Designing a minibinder against a DNA methyltransferase

The starting design is a 70-residue minibinder that lays two helices and their neighboring loops across a helical face of its target, an adenine-specific, site-specific DNA methyltransferase from Candidatus Saccharibacteria.

The target, possibly one domain of the enzyme: MKKCSKIQKILHEISSKNDREMFSALIYLALIFFETDNYEGIEYLAKDYYGQMISEGRGFPNPDSKFSPSVVDFGELTGFMLEDIEKIKSGKITKDEARKANLDYLKNYIFNTSKKDN

The starting binder: MSNYSYEELEELYKIYSFARKFFADKLYGENGEKLSEDAKVELEVVIEQLNELIEQSEDRMEEIEEEESQ

A model of the two together, with the target as the first chain:
Amino acid sequence: MKKCSKIQKILHEISSKNDREMFSALIYLALIFFETDNYEGIEYLAKDYYGQMISEGRGFPNPDSKFSPSVVDFGELTGFMLEDIEKIKSGKITKDEARKANLDYLKNYIFNTSKKDN
Amino acid sequence: MSNYSYEELEELYKIYSFARKFFADKLYGENGEKLSEDAKVELEVVIEQLNELIEQSEDRMEEIEEEESQ
Repeated sequence: MKKCSKIQKILHEISSKNDREMFSALIYLALIFFETDNYEGIEYLAKDYYGQMISEGRGFPNPDSKFSPSVVDFGELTGFMLEDIEKIKSGKITKDEARKANLDYLKNYIFNTSKKDN
Repeated sequence: MSNYSYEELEELYKIYSFARKFFADKLYGENGEKLSEDAKVELEVVIEQLNELIEQSEDRMEEIEEEESQ
């Protein structure tokens, strides 16, 4: 029995037809996995789940939601996280340096999406 | 947590708190009963990890406040 299906099940069950809500949740989940050293979870999100969302046509940007999280934003963040994990393993950067970059991305992203009344 | 400035810790606290509220609303909100047991368990794990991160950021901010009041 594969145990990795628990992550797939939570993502399926908390999914929403509102792509903003869905990809916000995915971005938060990626942050948590990074902060707790769950690099296998990051790899799953960045490769398997991202590929699944692309194949299903979910979350692509459109004019009406240009400031909301998209599948492109999710793929970009998790892709940067994977690159940073490799740099950490090779000693090019520290985890604290990578965490600060994640913070800068998430701060601009989360608060900017809440300010799109204009 | 040891290398973050106080301002960075405040932002982390806000991010973790916002994320925790999001996942707690999914688990404990009116649709939570429709979740499978596996999904409930994984949400509980995520929420507990967020509780720990929130506590760590709070504790570190308090340490900085004590250091600066010396």

In the middle, the binder's A19, F22 and F23 cover a largely nonpolar patch around target A25, Y28 and I32. Toward the edges, binder E8 and K26 form salt bridges with target K100 and E21, respectively. All structures and binding effects here are computed, not measured. Each step mutates the parent, meaning the best binder so far.

1. Will the target be bound less tightly after S to E at position 36? No, about as tightly, by prediction. In the loop between the binder's helices, S36 hydrogen-bonds to target E13 through both backbone and side chain. Glutamate gives up those bonds and brings a like charge close to E13, so the contacts do not explain the tolerance. The parent stays.

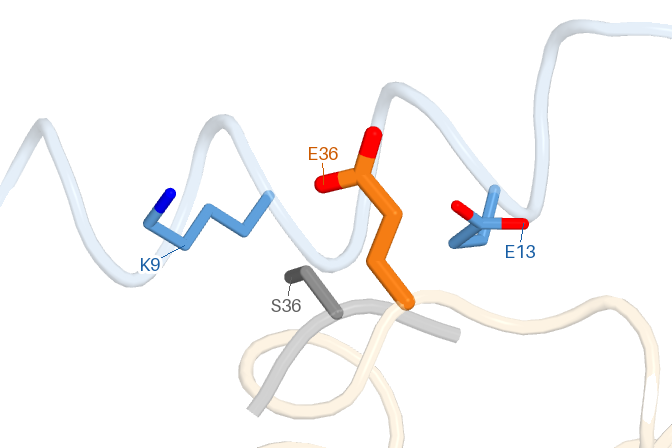
S to E at position 36 is shown near target K9 and E13, with the old side chain gray, the new one orange and target residues blue. These views use one predicted model apiece and draw its polar contacts as dashes; only those that persist from model to model count as bonds in the text.

2. Is A to K at position 39 a gain, a loss or neutral for binding? A predicted loss. This alanine on the binder's second helix rests against target E13, and the lysine variant cannot be placed reliably. Although lysine could pair with a glutamate, its long side chain may not fit here.

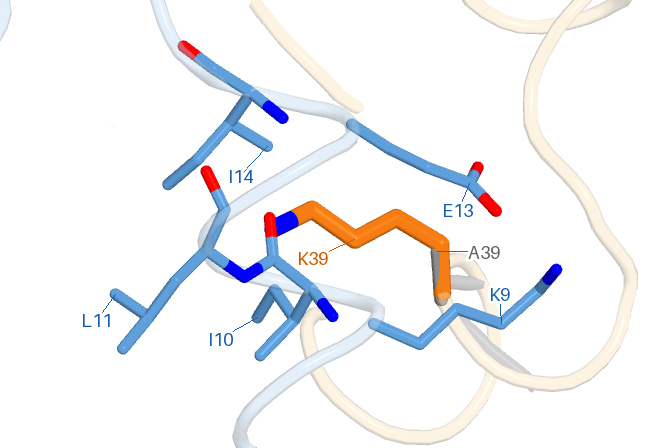
A to K at position 39 is laid onto the parent's pose, beside target I10, E13 and I14.

3. What is the likely effect of E to R at position 11? Likely a loss in binding, as computed. E11, on the binder's first helix, lies against target K107, and with arginine the binding arrangement becomes uncertain. Repulsion between two positive side chains is a plausible cause.

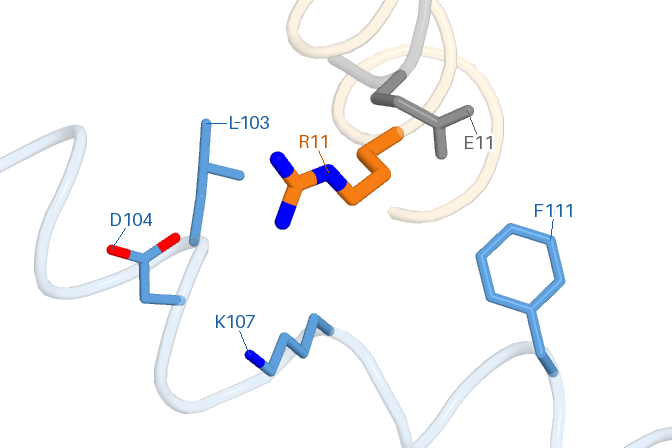
E to R at position 11 appears with target L103, D104, K107 and F111.

4. Does the binder hold less tightly after F to K at position 22? Yes, less tightly, as modelled. The first-helix ring of F22 sits on target E21 and A25, while the lysine variant finds no dependable fit. The broad nonpolar ring seems more useful than a possible charge pair with E21.

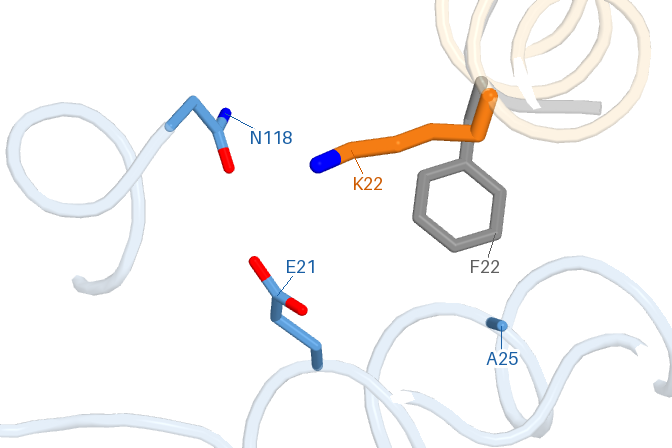
F to K at position 22 is drawn with target E21, A25 and N118.

5. Does S to K at position 36 count as a gain, a loss or neutral? Neutral for predicted binding, so serine stays. Lysine loses the hydrogen bonds to target E13 and only grazes it. With either charge tolerated, this loop position probably contributes little.

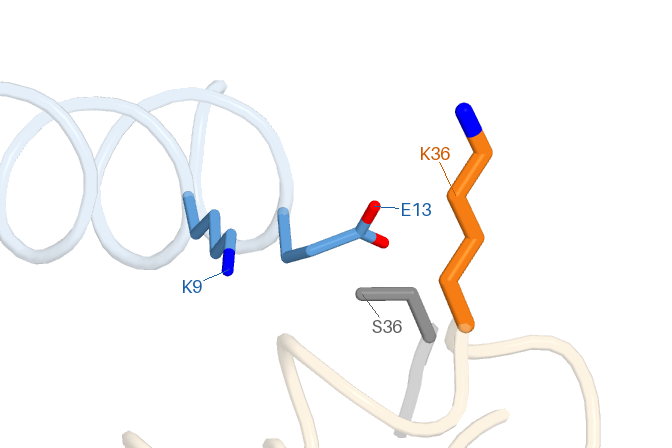
S to K at position 36 appears beside target K9 and E13.

6. What is likely to follow from N to Y at position 3, L to H at position 35 and A to Y at position 39 together? The predicted result is weaker binding. In the parent, N3 hydrogen-bonds to target D96 and K100, while L35 and A39 lean on target E13. The variant has no trustworthy placement. Crowding at position 39 would agree with step 2, but any of these mutations could be responsible.

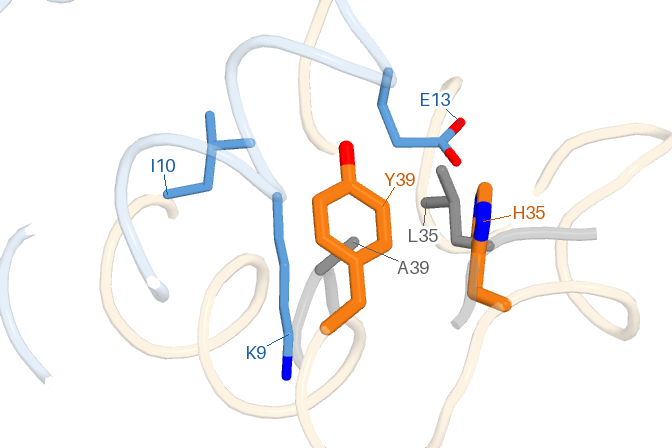
A to Y at position 39 and L to H at position 35 are shown with target K9, I10 and E13.

7. Will binding weaken with F to V at position 22, F to Y at position 23 and A to E at position 39? Yes, it is predicted to. The parent's two rings cover target E21, A25, Y28 and I32, and its alanine meets target E13. How the variant sits is unclear. Lost ring surface, a hydroxyl in nonpolar surroundings and an acid beside E13 are all possible causes that this step cannot separate.

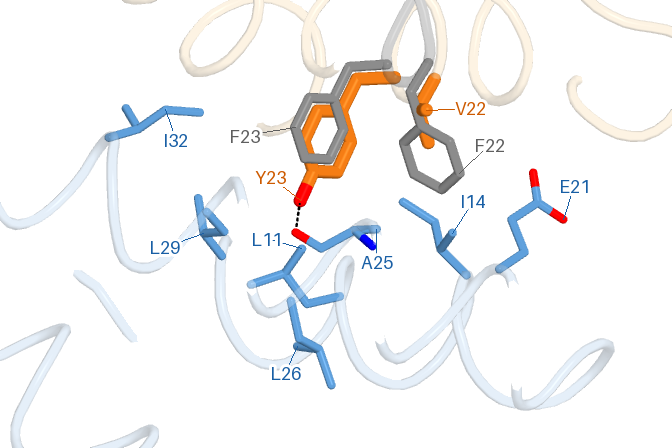
F to Y at position 23 and F to V at position 22 appear among target I14, E21, A25, L29 and I32.

8. Would you call E to D at position 11 a gain, a loss or neutral? A gain in computed binding, and the variant becomes the parent. Glutamate merely rests against target K107, whereas aspartate forms a salt bridge with it and also meets target L103 and F111. Being one carbon shorter apparently positions the same charge better. Farther along, binder F23 and K26 pick up contact with target I14.

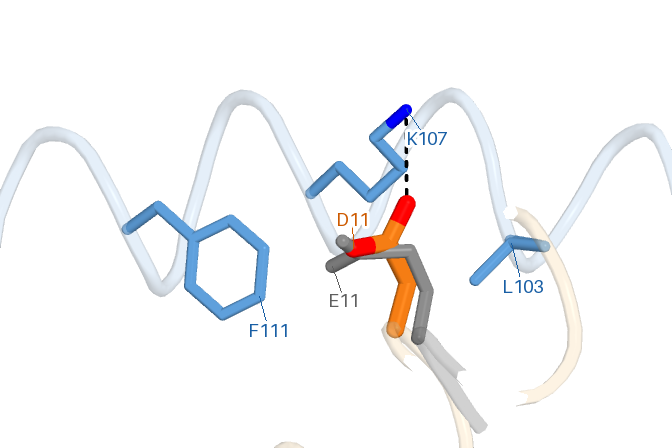
E to D at position 11 is drawn with target L103, K107 and F111.

9. What should we expect from F to V at position 23? An expected loss in binding. The parent's ring reaches target I14, A25, Y28 and L29. Valine keeps no lasting contact, and binder Q49 also slips off target I32. Valine is nonpolar too, but probably too short to fill this space.

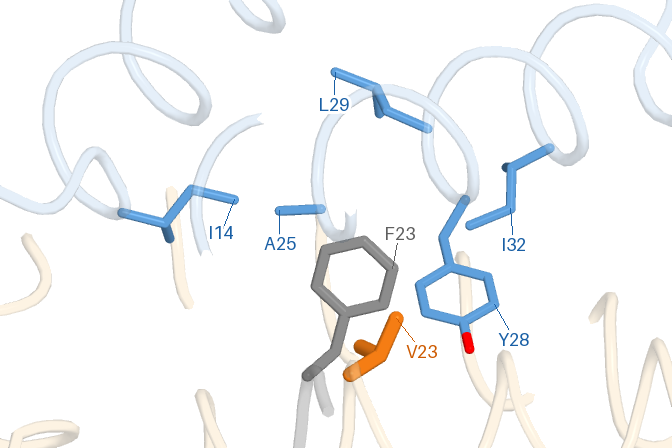
F to V at position 23 is shown among target I14, A25, Y28, L29 and I32.

10. Is the target held less tightly after K to I at position 14? No, the modelled binding is about equal, and the parent is kept. Both side chains touch target F111 from the first helix, suggesting that lysine's carbon chain already supplies the nonpolar contact isoleucine offers.

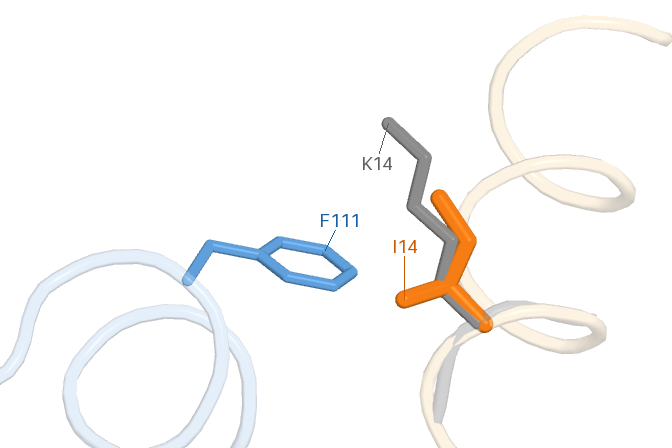
K to I at position 14 appears next to target F111.

11. Is D to K at position 11 a gain, a loss or neutral? A large predicted loss. The mutation removes the acid that pairs with target K107 and nestles against L103 and F111, and no convincing complex emerges. Together with the arginine in step 3, this suggests that the site disfavors positive charge.

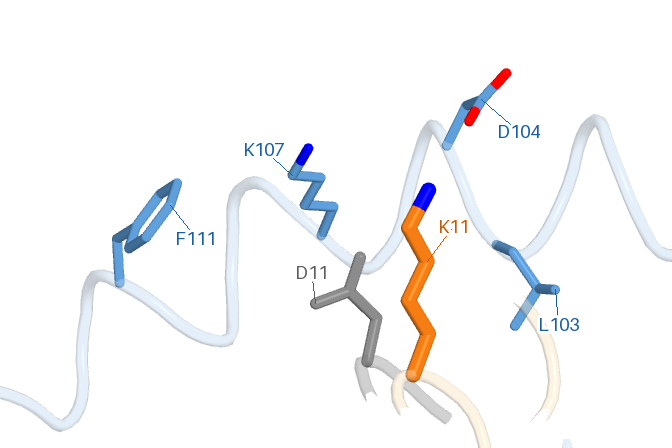
D to K at position 11 is drawn with target L103, D104, K107 and F111.

12. What is the likely effect of K to F at position 26? Likely a large loss in binding, as modelled. Binder K26 lies along target I14 and forms a salt bridge with target E21, while the variant's placement is unresolved. Phenylalanine could offer nonpolar contact but cannot replace the charge pair, which may account for the loss.

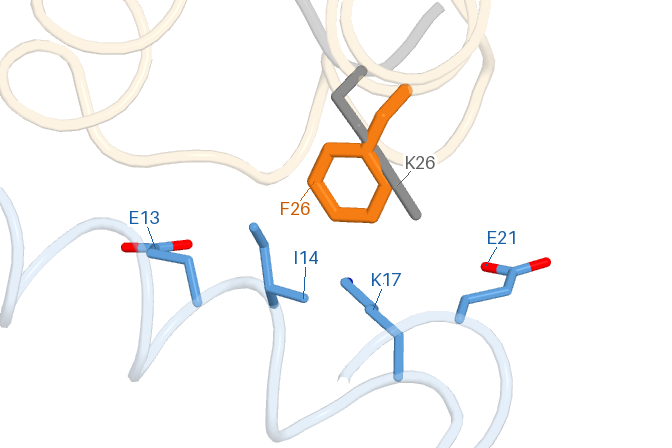
K to F at position 26 is shown with target E13, I14, K17 and E21.

13. Will the grip loosen after L to Y at position 43? Yes, greatly, according to the prediction. From the second helix, L43 presses on target I14, and with tyrosine the binder has no well-defined position. The larger ring and its polar hydroxyl may be hard to accommodate there.

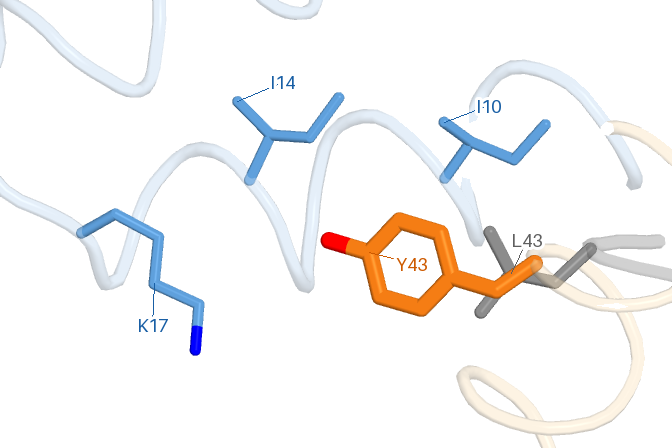
L to Y at position 43 appears beside target I10, I14 and K17.

14. Does A to P at position 19 bring a gain, a loss or no change? A predicted gain in binding, and it is carried forward. Proline often disrupts helices, yet here it sits against target Y28 just as alanine does. Elsewhere, binder V46 reaches target I32 and binder Y4 hydrogen-bonds to the backbone of target D96, while Y4 loses its packing against target R99 and binder F23 leaves target A25. A small repositioning may help, but the local contact does not explain the gain.

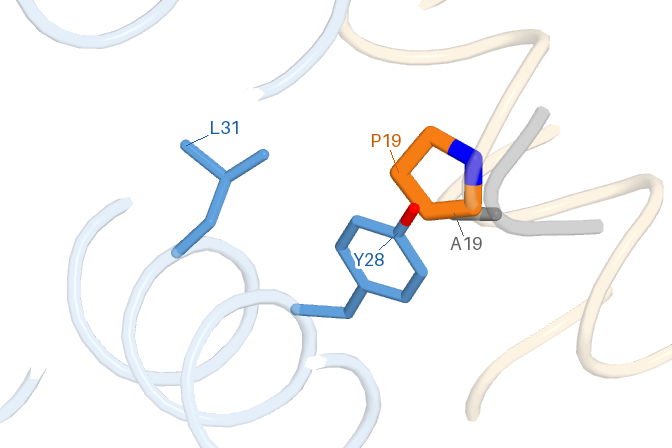
A to P at position 19 is drawn with target Y28 and L31.

15. What is E to M at position 42 likely to do? It is expected to strengthen binding, and the variant becomes the parent. Both residues contact target I10 from the second helix, but flexible, nonpolar methionine probably suits an isoleucine better than an acid does. Nearby, binder D38 gains packing and a salt bridge with target K6, and at the far end binder Y4 shifts its hydrogen bond from the backbone of target D96 to its side chain.

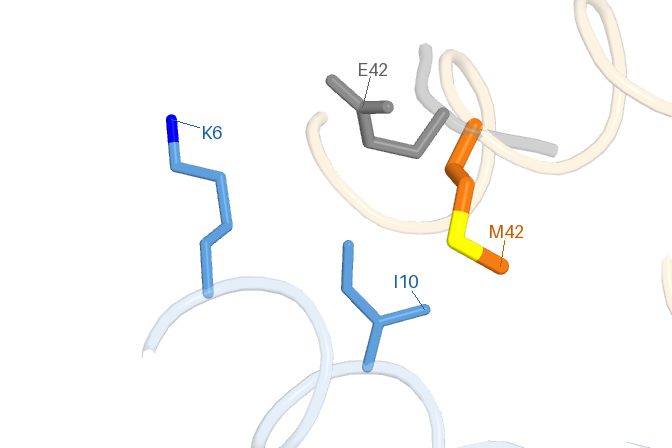
E to M at position 42 is shown near target K6 and I10.

16. Will the target be bound less tightly after F to H at position 22? Yes, far less tightly, as computed. Binder F22 now spans target E21, A25 and Y28, and the histidine variant cannot be seated with confidence. Histidine is aromatic but smaller and more polar, so, as with lysine, the missing feature may be a broad nonpolar face.

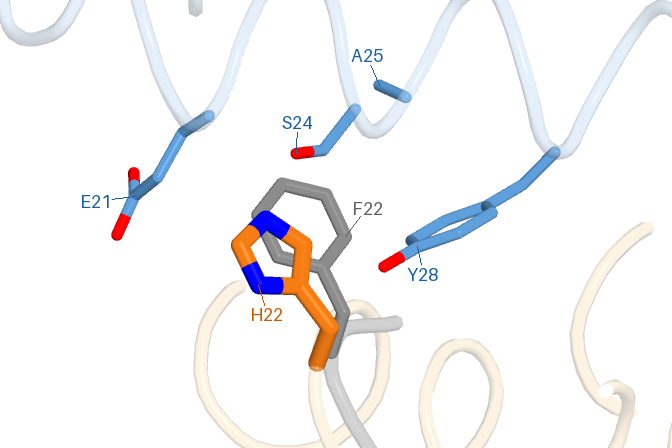
F to H at position 22 appears with target E21, S24, A25 and Y28.

17. Do F to Y at position 23, L to K at position 35 and V to D at position 46 add up to a gain, a loss or no change? A predicted loss. Tyrosine keeps target Y28 and I32 but loses I14, while lysine, like leucine, only brushes target E13. Aspartate takes valine's place against target I32, setting a charge on a nonpolar surface. The changes at 23 and 46 look costlier, though neither is tested alone.

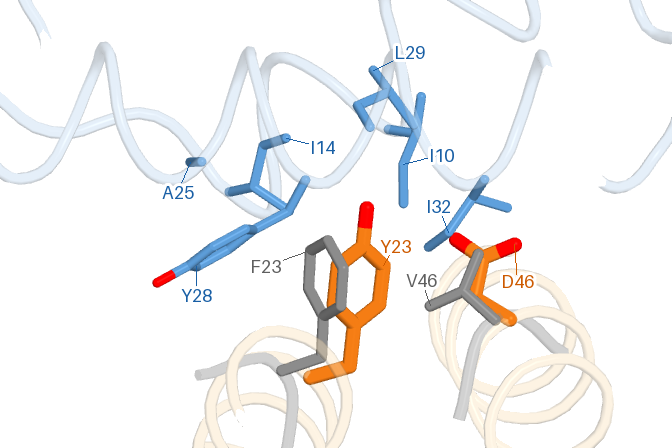
F to Y at position 23 and V to D at position 46 are drawn among target I14, Y28, L29 and I32.

18. What is the likely effect of F to L at position 18, F to I at position 22 and D to N at position 38? A large loss in binding is expected. In the parent, F18 meets target I110 and F111, F22 covers target E21, A25 and Y28, and D38 pairs with target K6. The variant lacks both rings and that charge, and yields no reliable arrangement. The result fits the other substitutions at position 22, but the blame cannot be apportioned.

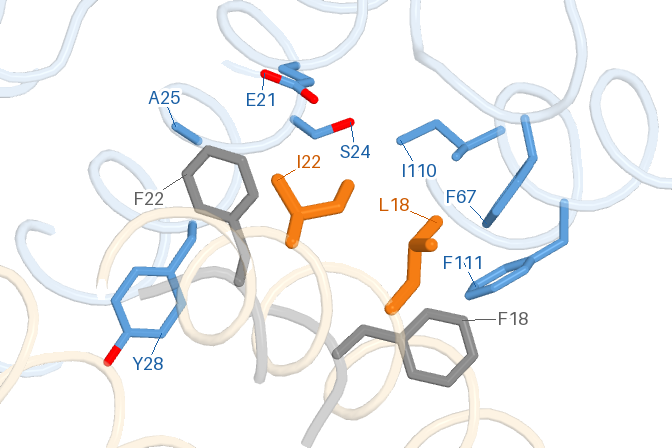
F to I at position 22 and F to L at position 18 are shown with target E21, A25, Y28, I110 and F111.

19. Will binding weaken after Y to M at position 4, F to I at position 18 and V to L at position 46? No, it is predicted to tighten, and all three mutations are kept. Methionine gives up tyrosine's hydrogen bonds to target D96 and R99 and lies against D96 and K100. Isoleucine keeps target F111 but not I110, and leucine reaches target L29 as well as I32. The backbones of binder M1 and S2 now hydrogen-bond to D96, and R99 meets binder M1 instead of L12. Fuller central packing and a better seated N-terminus may both help, but no single mutation can take the credit.

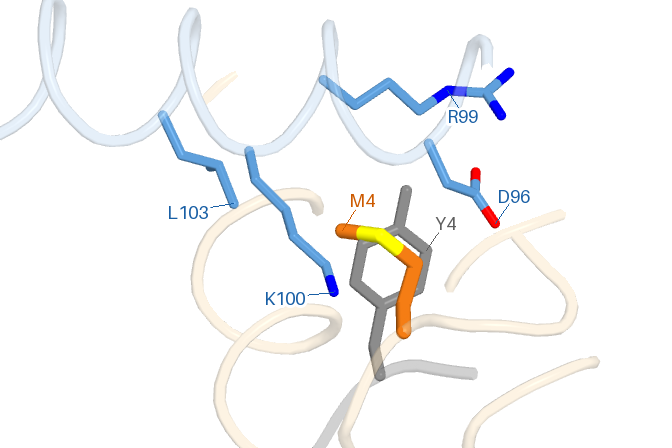
Y to M at position 4 appears with target D96, R99, K100 and L103.

The design from step 19 is the best overall, with predicted binding far better than at the start. It carries Y to M at position 4, E to D at position 11, F to I at position 18, A to P at position 19, E to M at position 42 and V to L at position 46.

Its sequence: MSNMSYEELEDLYKIYSIPRKFFADKLYGENGEKLSEDAKVMLEVLIEQLNELIEQSEDRMEEIEEEESQ

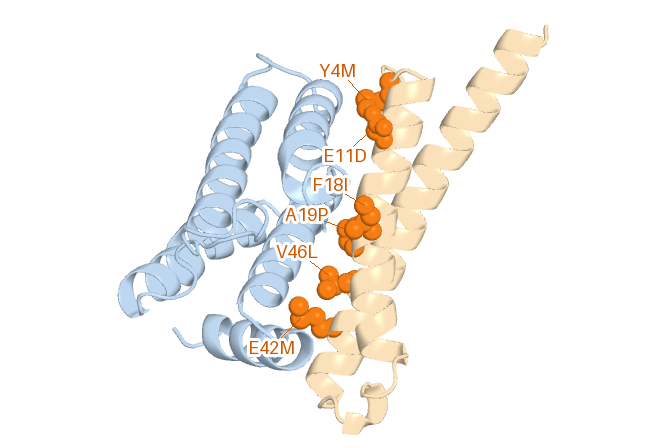
The final complex shows the target in pale blue and the binder in pale orange, with side chains that differ from the start as orange spheres.

For this target, the predictions favor a nonpolar center flanked by matched charges. At the center they favor phenylalanines at binder positions 22 and 23, covering target I14, A25, Y28 and I32, with proline at 19 against Y28. On the second helix they favor nonpolar, nonaromatic side chains: methionine at 42 on target I10, leucine at 43 on target I14 and, from a combined change only, leucine at 46 on target L29 and I32. At the flanks they favor aspartate at 11 facing target K107 and lysine at 26 facing target E21.

Binder positions 14 and 36 tolerate the substitutions tried. The predictions argue against a positive charge at 11, smaller or more polar replacements for the rings at 22 and 23, phenylalanine at 26, tyrosine at 43 and a long side chain in place of alanine at 39.